# A nanobody against a Ruminococcus DUF3006 domain

The surface this nanobody covers on the DUF3006 domain-containing protein from Ruminococcus consists mostly of β-strands, bordered by loops and a short helix. It mixes exposed hydrophobic side chains with backbone edges and charged groups. All structures and effects on binding described here are computed, and none is measured.

Target sequence: MTVIDRFENGYAVLVNESGTVIIPKSELPPDAAEGDAVLLRDGRYVTDRKAAEKKRKQVRERLKRLIKEDKQ

Starting nanobody: QVQLQESGGGLVQAGGSLRLSCAVSGSLSNFFRLGWYRQAPGKQREFVASISRSGSTLYRDSVKGRFTISRDNAKNTVYLQMNSLKPEDTAVYYCNAVGESPVYPGDESFYWGQGTQVTVSS

The two are predicted to dock like this:
Amino acid sequence: MTVIDRFENGYAVLVNESGTVIIPKSELPPDAAEGDAVLLRDGRYVTDRKAAEKKRKQVRERLKRLIKEDKQ
Amino acid sequence: QVQLQESGGGLVQAGGSLRLSCAVSGSLSNFFRLGWYRQAPGKQREFVASISRSGSTLYRDSVKGRFTISRDNAKNTVYLQMNSLKPEDTAVYYCNAVGESPVYPGDESFYWGQGTQVTVSS
């Protein structure tokens, strides 16, 4: 699974188990965000909304735990 | 299986030129993006240049104007023309291809060569 690790000055850094590559940010959908999973379809990147939403849910639950621990 | 074989590295004086080649098994049109990365000892691998299937190029700022990426679809070869070389360009240069995963349709895989050494002496 390939994910957007970060954006840098018009580039996107893509990461998967095969390593890290750089692409122009303009080759991603306009709504693409860091942490989104992406797929190549007909030579164009699309977001994989199901995988990205599952990841965002996991991150939200982890953040809730950390906020709770900080108040204690 | 996708194989990438770099050649053309060597020792060159500052201000000199080298042309790297990357022979790719199979058609270049099967890949969405082809490129070059480099790694100096003790440093992270860094992007140098890439070219899309449509021919659109992208360069690291420090090599822009000095390096030119190109490809020859008939020979299934990607080139990096390196001019005005500086000691800072010394690194192992890796060819890279972005293509579809052979295991998971719709996923992508990044393919890498074994690298070729470029050494620029002052």

Numbering runs sequentially along each chain, without an antibody scheme. Mutations are always in the nanobody, and each mutant is compared with the parent sequence, the best design up to that point.

## L58F + F110L

Leu58 in CDR2 rests against target Tyr11 and Pro24, while Phe110 in CDR3 covers target Leu14 to Asn16 and Ser18 to Val21. The pair is predicted to impair binding and is dropped. No reliable binding geometry emerges. Leucine may cover too little of the patch under Phe110, but the two effects cannot be separated.

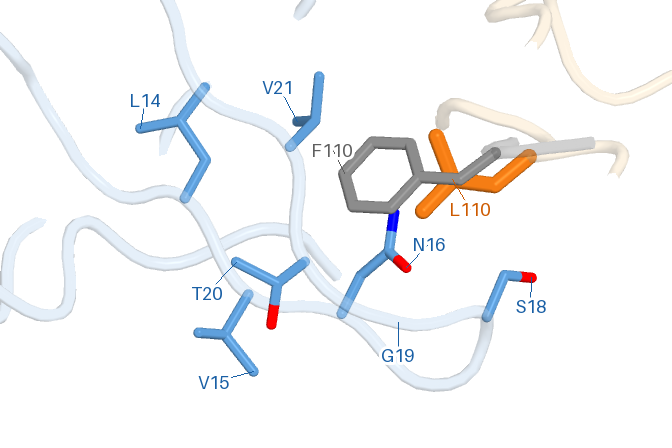
F110L beside target Leu14, Asn16 and Val21, with the old side chain gray, the new one orange and target residues blue. The close-ups each come from a single predicted structure, whose polar contacts are dashed; a bond that most other predictions lack is treated as absent in the text.

## G106I + F110P

Gly106 in CDR3 forms a backbone-to-backbone hydrogen bond with target Leu40, and Phe110 covers the Leu14 and Val21 patch. This mutant is far less likely to bind, by the model, and its placement is uncertain. Both replacements restrict the backbone, which could distort CDR3.

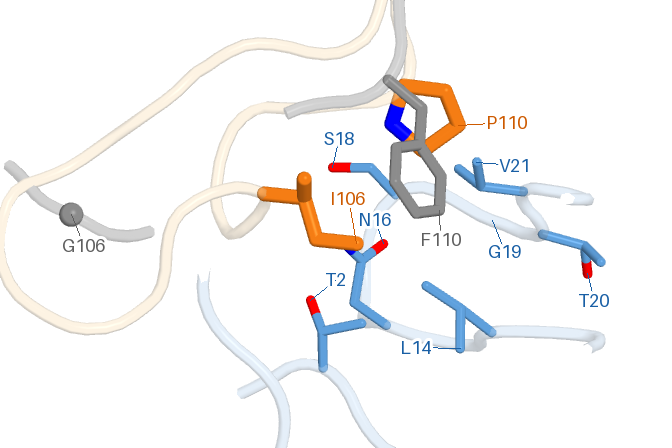
F110P + G106I with target Thr2, Leu14 and Val21.

## G99V

Gly99 in CDR3 has no persistent contact with the target. Valine here is predicted to improve binding greatly, and the mutant becomes the parent sequence.

Val99 makes no steady contact either. However, nanobody Glu100 now lies against target Arg41, although near the like-charged Asp42, and framework Trp112 reaches target Val21. Nanobody Glu108 loses its packing against target Thr2. The benefit is probably indirect, with the less flexible valine holding CDR3 in a suitable shape.

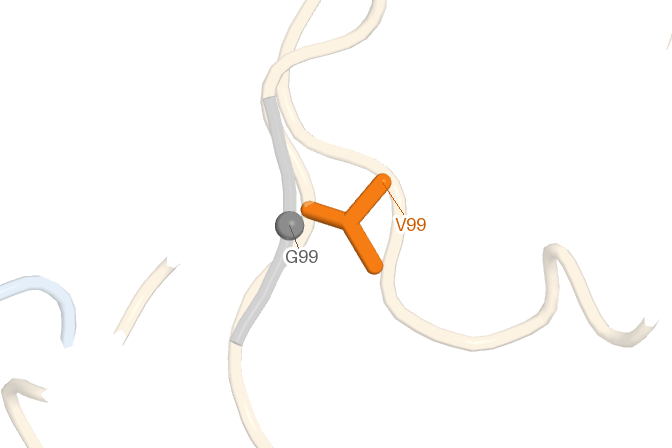
G99V, with no target residue close enough to be drawn.

## E100M + E108M

Glu100 touches target Leu40 and Arg41 and hydrogen-bonds to the backbone of Asp42 and Gly43. Glu108 touches target Leu40 and hydrogen-bonds to Thr2 and Tyr45. The double methionine mutant badly underperforms in silico, with no dependable docking. Methionine probably cannot replace the carboxylates' hydrogen bonds.

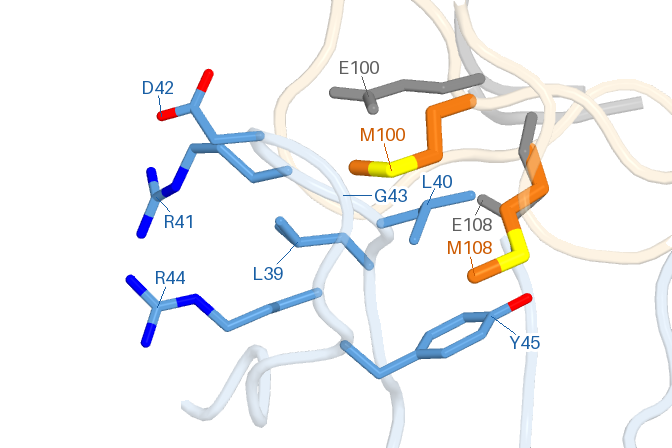
E108M + E100M overlaid on the parent pose, near target Leu40, Arg41 and Tyr45.

## L58I + E108D

Leu58 contacts target Tyr11 and Pro24, and Glu108 bonds to target Thr2 and Tyr45. These conservative mutations are predicted to be beneficial, and both are carried forward.

Ile58 keeps the leucine's contacts. Asp108 instead lies against target Leu39 and Leu40, hydrogen-bonding to the Leu40 backbone and, through its own backbone, to Asn16. Nanobody Tyr104 gains contact with target Leu39 and Arg41. The shorter acid may let CDR3 sit closer, though neither mutation is tested alone.

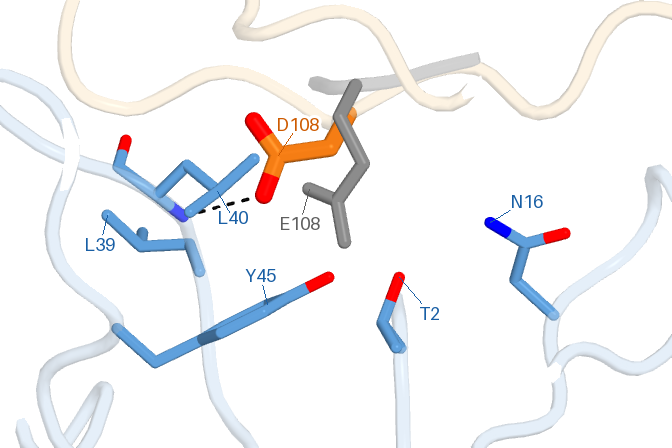
E108D among target Thr2, Asn16, Leu39, Leu40 and Tyr45.

## V98M + E100L

Val98 in CDR3 touches target Val21, and Glu100 bonds to the backbone of target Asp42 and Gly43. The model predicts a severe impairment of binding and finds no convincing complex. Leucine forfeits the side-chain hydrogen bonds, and the longer methionine may crowd the interface.

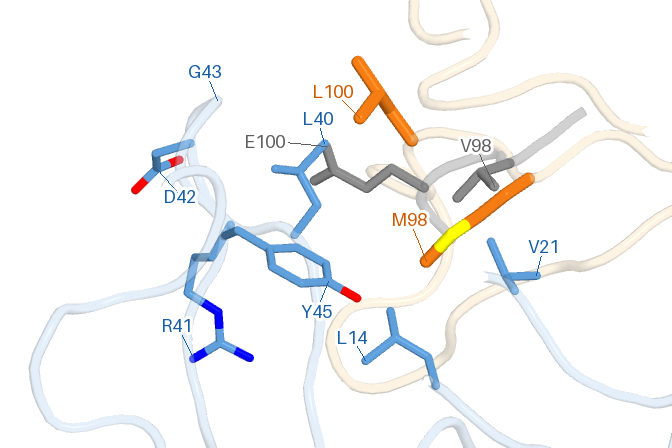
E100L + V98M near target Val21, Leu40 and Arg41.

## Y59F + F110I

Tyr59 in CDR2 only grazes target Tyr11, whereas Phe110 spreads over target Leu14, Asn16, Ser18, Gly19 and Val21. The combination is predicted to be strongly deleterious, and the binding mode is unresolved. Losing the broad ring seems a likelier cause than losing a peripheral hydroxyl.

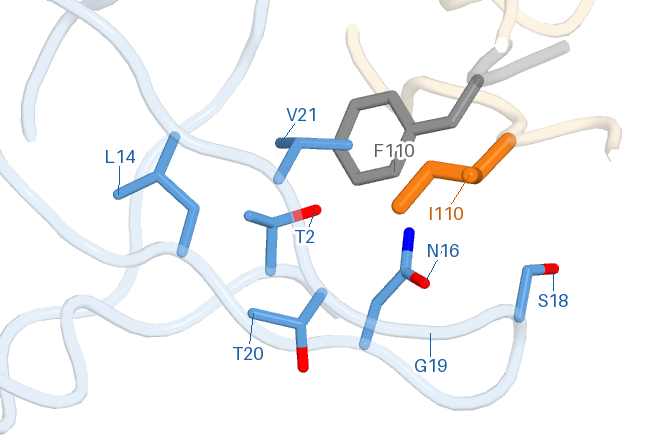
F110I beside target Leu14, Asn16 and Val21.

## E100P + Y104N

Glu100 and Tyr104 both touch target Arg41, and the tyrosine also touches Leu39. By the model, binding becomes much less likely, with no trustworthy orientation. Proline removes the carboxylate and constrains the loop, while asparagine offers little packing surface, so either could be responsible.

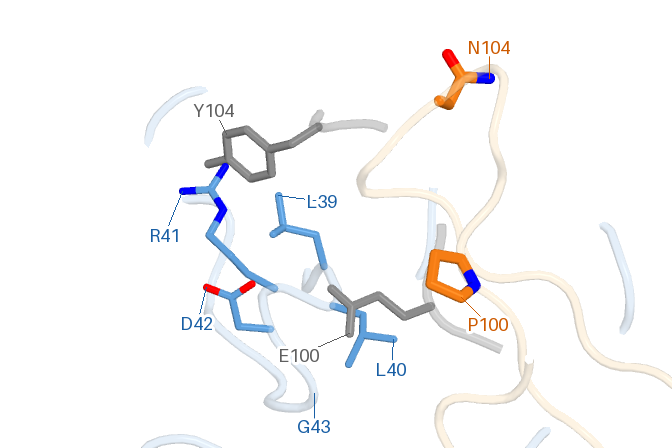
E100P + Y104N along target Leu39 to Gly43.

## R33K + N96D

Arg33 in CDR1 rests on target Pro24 and forms a salt bridge with Glu27. Asn96, at the base of CDR3, just brushes target Val21. This mutant falls far below the parent sequence in silico and cannot be placed reliably. Lysine may miss arginine's salt-bridge geometry, or aspartate may put a charge too near hydrophobic surface.

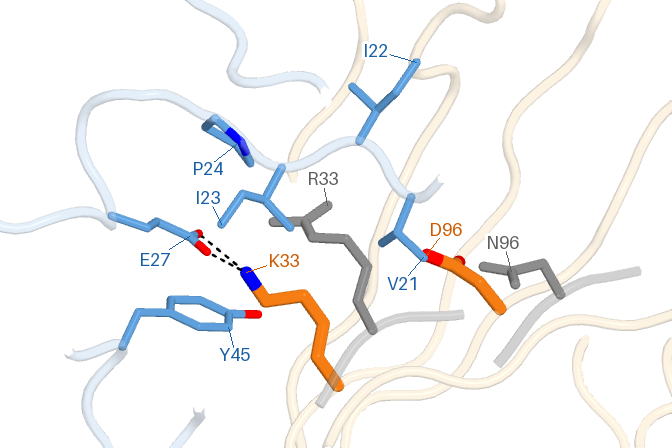
R33K + N96D near target Val21, Pro24 and Glu27.

## N96Y + F110Y

Asn96 is marginally in contact with target Val21, which Phe110 covers along with Leu14. Two tyrosines are predicted to impair binding heavily, leaving the complex ill-defined. Added bulk at 96 or a hydroxyl at 110 may not fit.

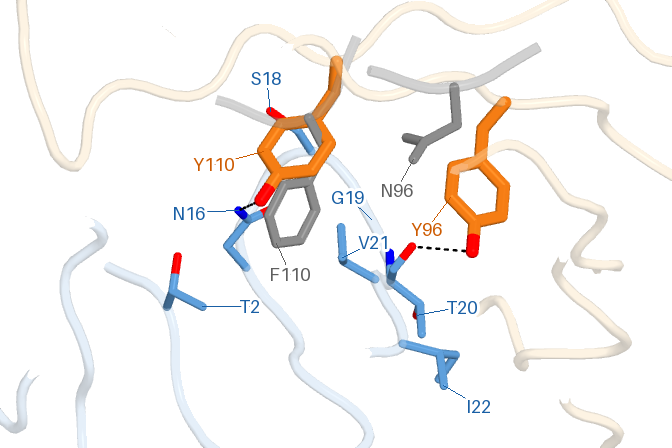
F110Y + N96Y near target Asn16, Val21 and Ile22.

## E100Y + F110Y

Glu100 engages the target from Leu40 to Gly43, and Phe110 occupies the patch around target Val21. The predicted effect is highly deleterious, and no credible arrangement is found. Tyrosine at 110 is shared with the previous mutant, but removing the acid is an equally plausible cause.

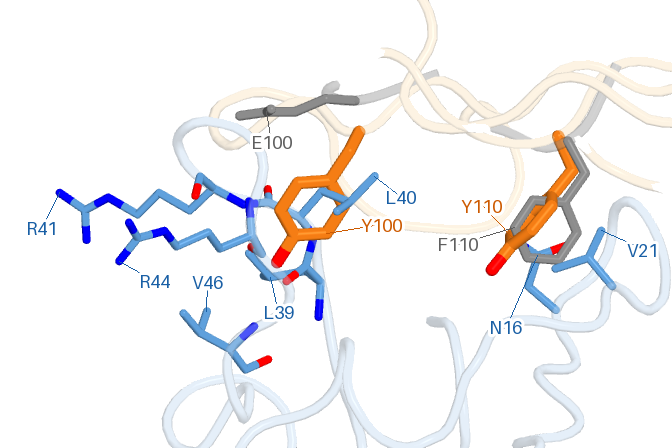
F110Y + E100Y overlaid on the parent pose, near target Val21, Leu40 and Arg41.

## Y104L + D108F

Tyr104 lies against target Leu39 and Arg41, and Asp108 bonds to target Asn16 and Leu40. The mutant underperforms by a wide margin in silico.

Phe108 touches target Thr2, Val38, Leu39, Leu40 and Tyr45, keeping the backbone bond to Asn16, and nanobody Gly106 regains its bond to target Leu40. However, Leu104 has no lasting contact, and nanobody Glu100 loses target Arg41 and its hydrogen bond to Asp42. The added hydrophobic contact apparently fails to offset these losses and that of the carboxylate.

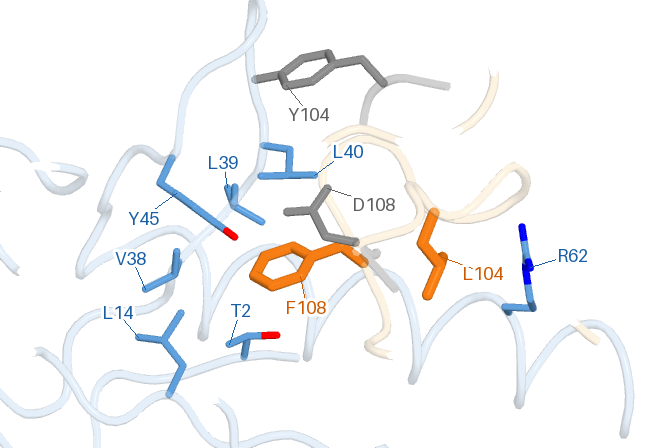
D108F + Y104L with target Thr2, Val38, Leu39, Leu40 and Tyr45.

## E100L + F110Y

Glu100 hydrogen-bonds to the target's Asp42 and Gly43 backbone, while Phe110 covers target Leu14 and Val21. This mutant is much less likely to bind, by the model, and yields no reliable structure of the complex. Each mutation has already appeared in a poor mutant, so both remain suspect.

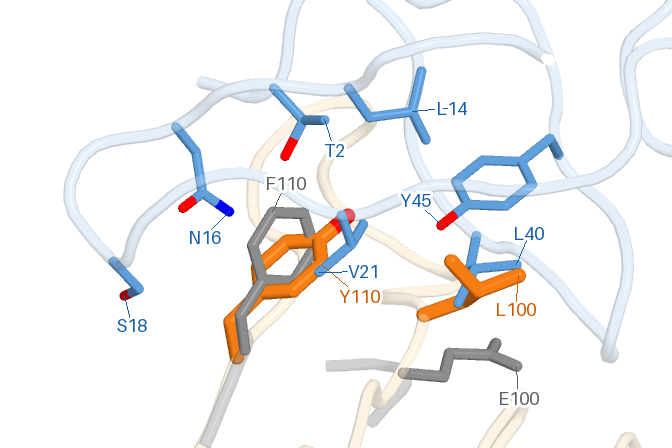
F110Y + E100L overlaid on the parent pose, near target Leu14, Val21 and Leu40.

## S52W + I58F

Ser52 in CDR2 makes no steady target contact, and Ile58 touches target Tyr11 and Pro24. The aromatic pair outperforms the parent sequence in silico and replaces it.

The nanobody shifts. Trp52 hydrogen-bonds to target Glu27 and lies against Glu27, Leu40, Gly43, Arg44 and Tyr45, while Phe58 meets target Ser26 and Glu27. Nanobody Arg33, Tyr37 and Phe47 gain packing against target Ile23, Ile22 and Tyr11, respectively. Nanobody Phe32, Phe47 and Val98 lose target Tyr45, Ile22 and Val21, respectively.

The indole plausibly fills space that serine leaves empty, although credit belongs to the pair. Phe58 also appeared in L58F + F110L, so that result may reflect Leu110 or the different context.

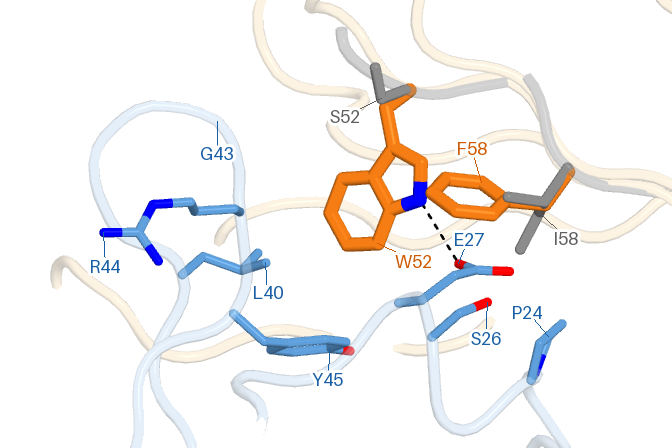
S52W + I58F near target Ser26, Glu27, Leu40 and Tyr45, with the old binder overlaid on the new pose.

## F32L

Phe32 in CDR1 rests against target Leu40 and Gly43. This single mutation is predicted to impair binding sharply.

Leu32 retains Leu40 but misses Gly43. Nanobody Gly106 loses its bond to target Leu40, and Asp108 trades its hydrogen bonds with target Thr2 and Tyr45, present in this parent, for one to the Leu40 backbone. The phenyl ring therefore seems to help position CDR3 as well.

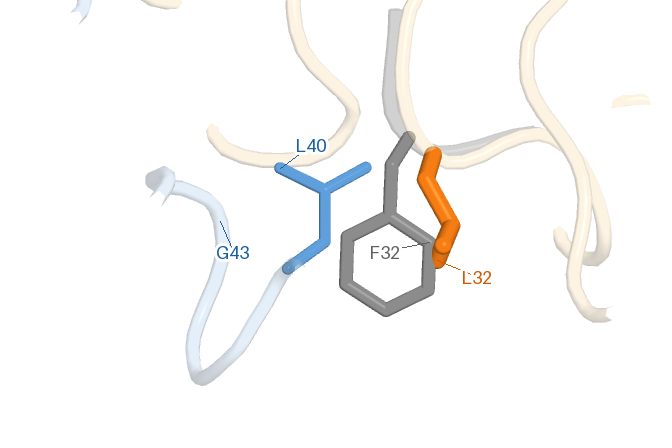
F32L beside target Leu40 and Gly43.

## F32H + F110I

Phe32 contacts target Leu40 and Gly43. Phe110 covers target Leu14, Asn16 and Gly19 to Val21, with a backbone hydrogen bond to Ser18. Together the mutations are predicted to be very deleterious.

His32 touches only Leu40. Ile110 keeps Ser18, Thr20 and Val21 but loses Leu14, Asn16 and Gly19, and nanobody Asp108 no longer lies against target Tyr45. Both replacements appear too small to cover their sites.

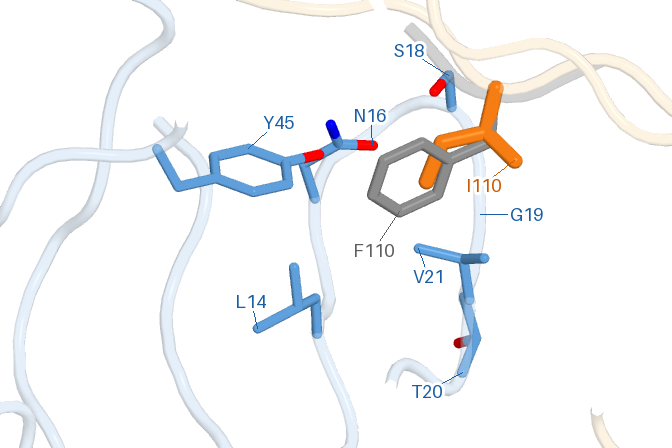
F110I with target Leu14, Asn16 and Ser18 to Val21.

## S109H + F110V

Ser109 in CDR3 lightly touches target Asn16 and Ser18, next to the patch covered by Phe110. The mutant substantially underperforms in silico, with no well-defined docking. Valine probably covers too little, and histidine may crowd the neighboring loop.

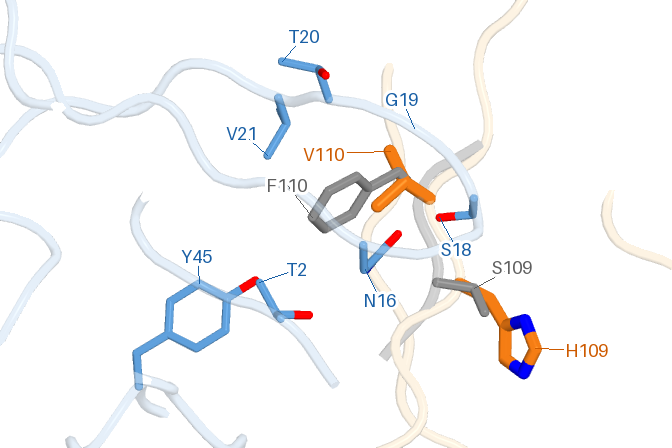
F110V + S109H overlaid on the parent pose, near target Asn16, Ser18 and Val21.

## G106L + F110Q

Gly106 bonds to the backbone of target Leu40, and Phe110 covers target Leu14 and Val21. The model makes binding far less likely and settles on no clear geometry. Leucine may disturb the backbone pairing, while polar glutamine is a poor match for hydrophobic surface.

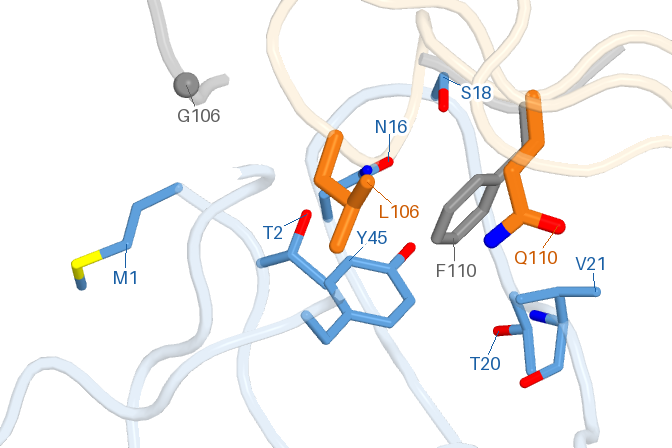
F110Q + G106L overlaid on the parent pose, near target Thr2, Asn16 and Val21.

## The resulting design

The best design carries S52W + L58F + G99V + E108D, reaching Phe58 by way of isoleucine. It is predicted to bind far better than the starting nanobody, with a confidently modelled interface.

Final sequence: QVQLQESGGGLVQAGGSLRLSCAVSGSLSNFFRLGWYRQAPGKQREFVASIWRSGSTFYRDSVKGRFTISRDNAKNTVYLQMNSLKPEDTAVYYCNAVVESPVYPGDDSFYWGQGTQVTVSS

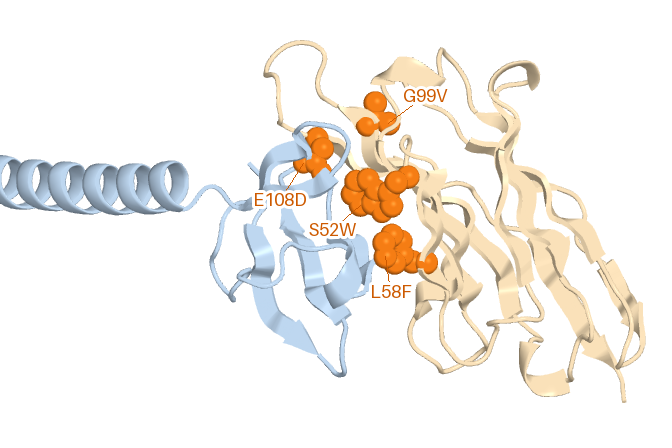
The final complex, with the target pale blue, the binder pale orange and side chains that differ from the start as orange spheres.

## What this target wants from a binder

The predictions favor aromatic cover on both sides of the site: nanobody Phe110 over target Leu14 and Val21, and Phe32 and Trp52 around target Leu40 and Gly43. Framework Tyr37, Phe47 and Trp112 add contacts with target Tyr11, Val21, Ile22 and Pro24. Target Glu27 is met by hydrogen-bond donors, namely nanobody Arg33, Ser50 and Trp52, with Phe58 alongside.

In CDR3, the predictions favor valine at 99, probably for loop shape, glycine at 106 for backbone pairing with target Leu40, and aspartate at 108 to bond with target Thr2 and Tyr45. Glu100 and Tyr104 also appear worth keeping, though neither is among the final design's steady contacts.

They argue against shrinking Phe32, replacing Phe110 even with tyrosine, adding bulk at 106, or swapping the acids at 100 and 108 for hydrophobic residues. Only the benefit of G99V and the cost of F32L are isolated, so the other preferences rest on paired mutations and modelled contacts.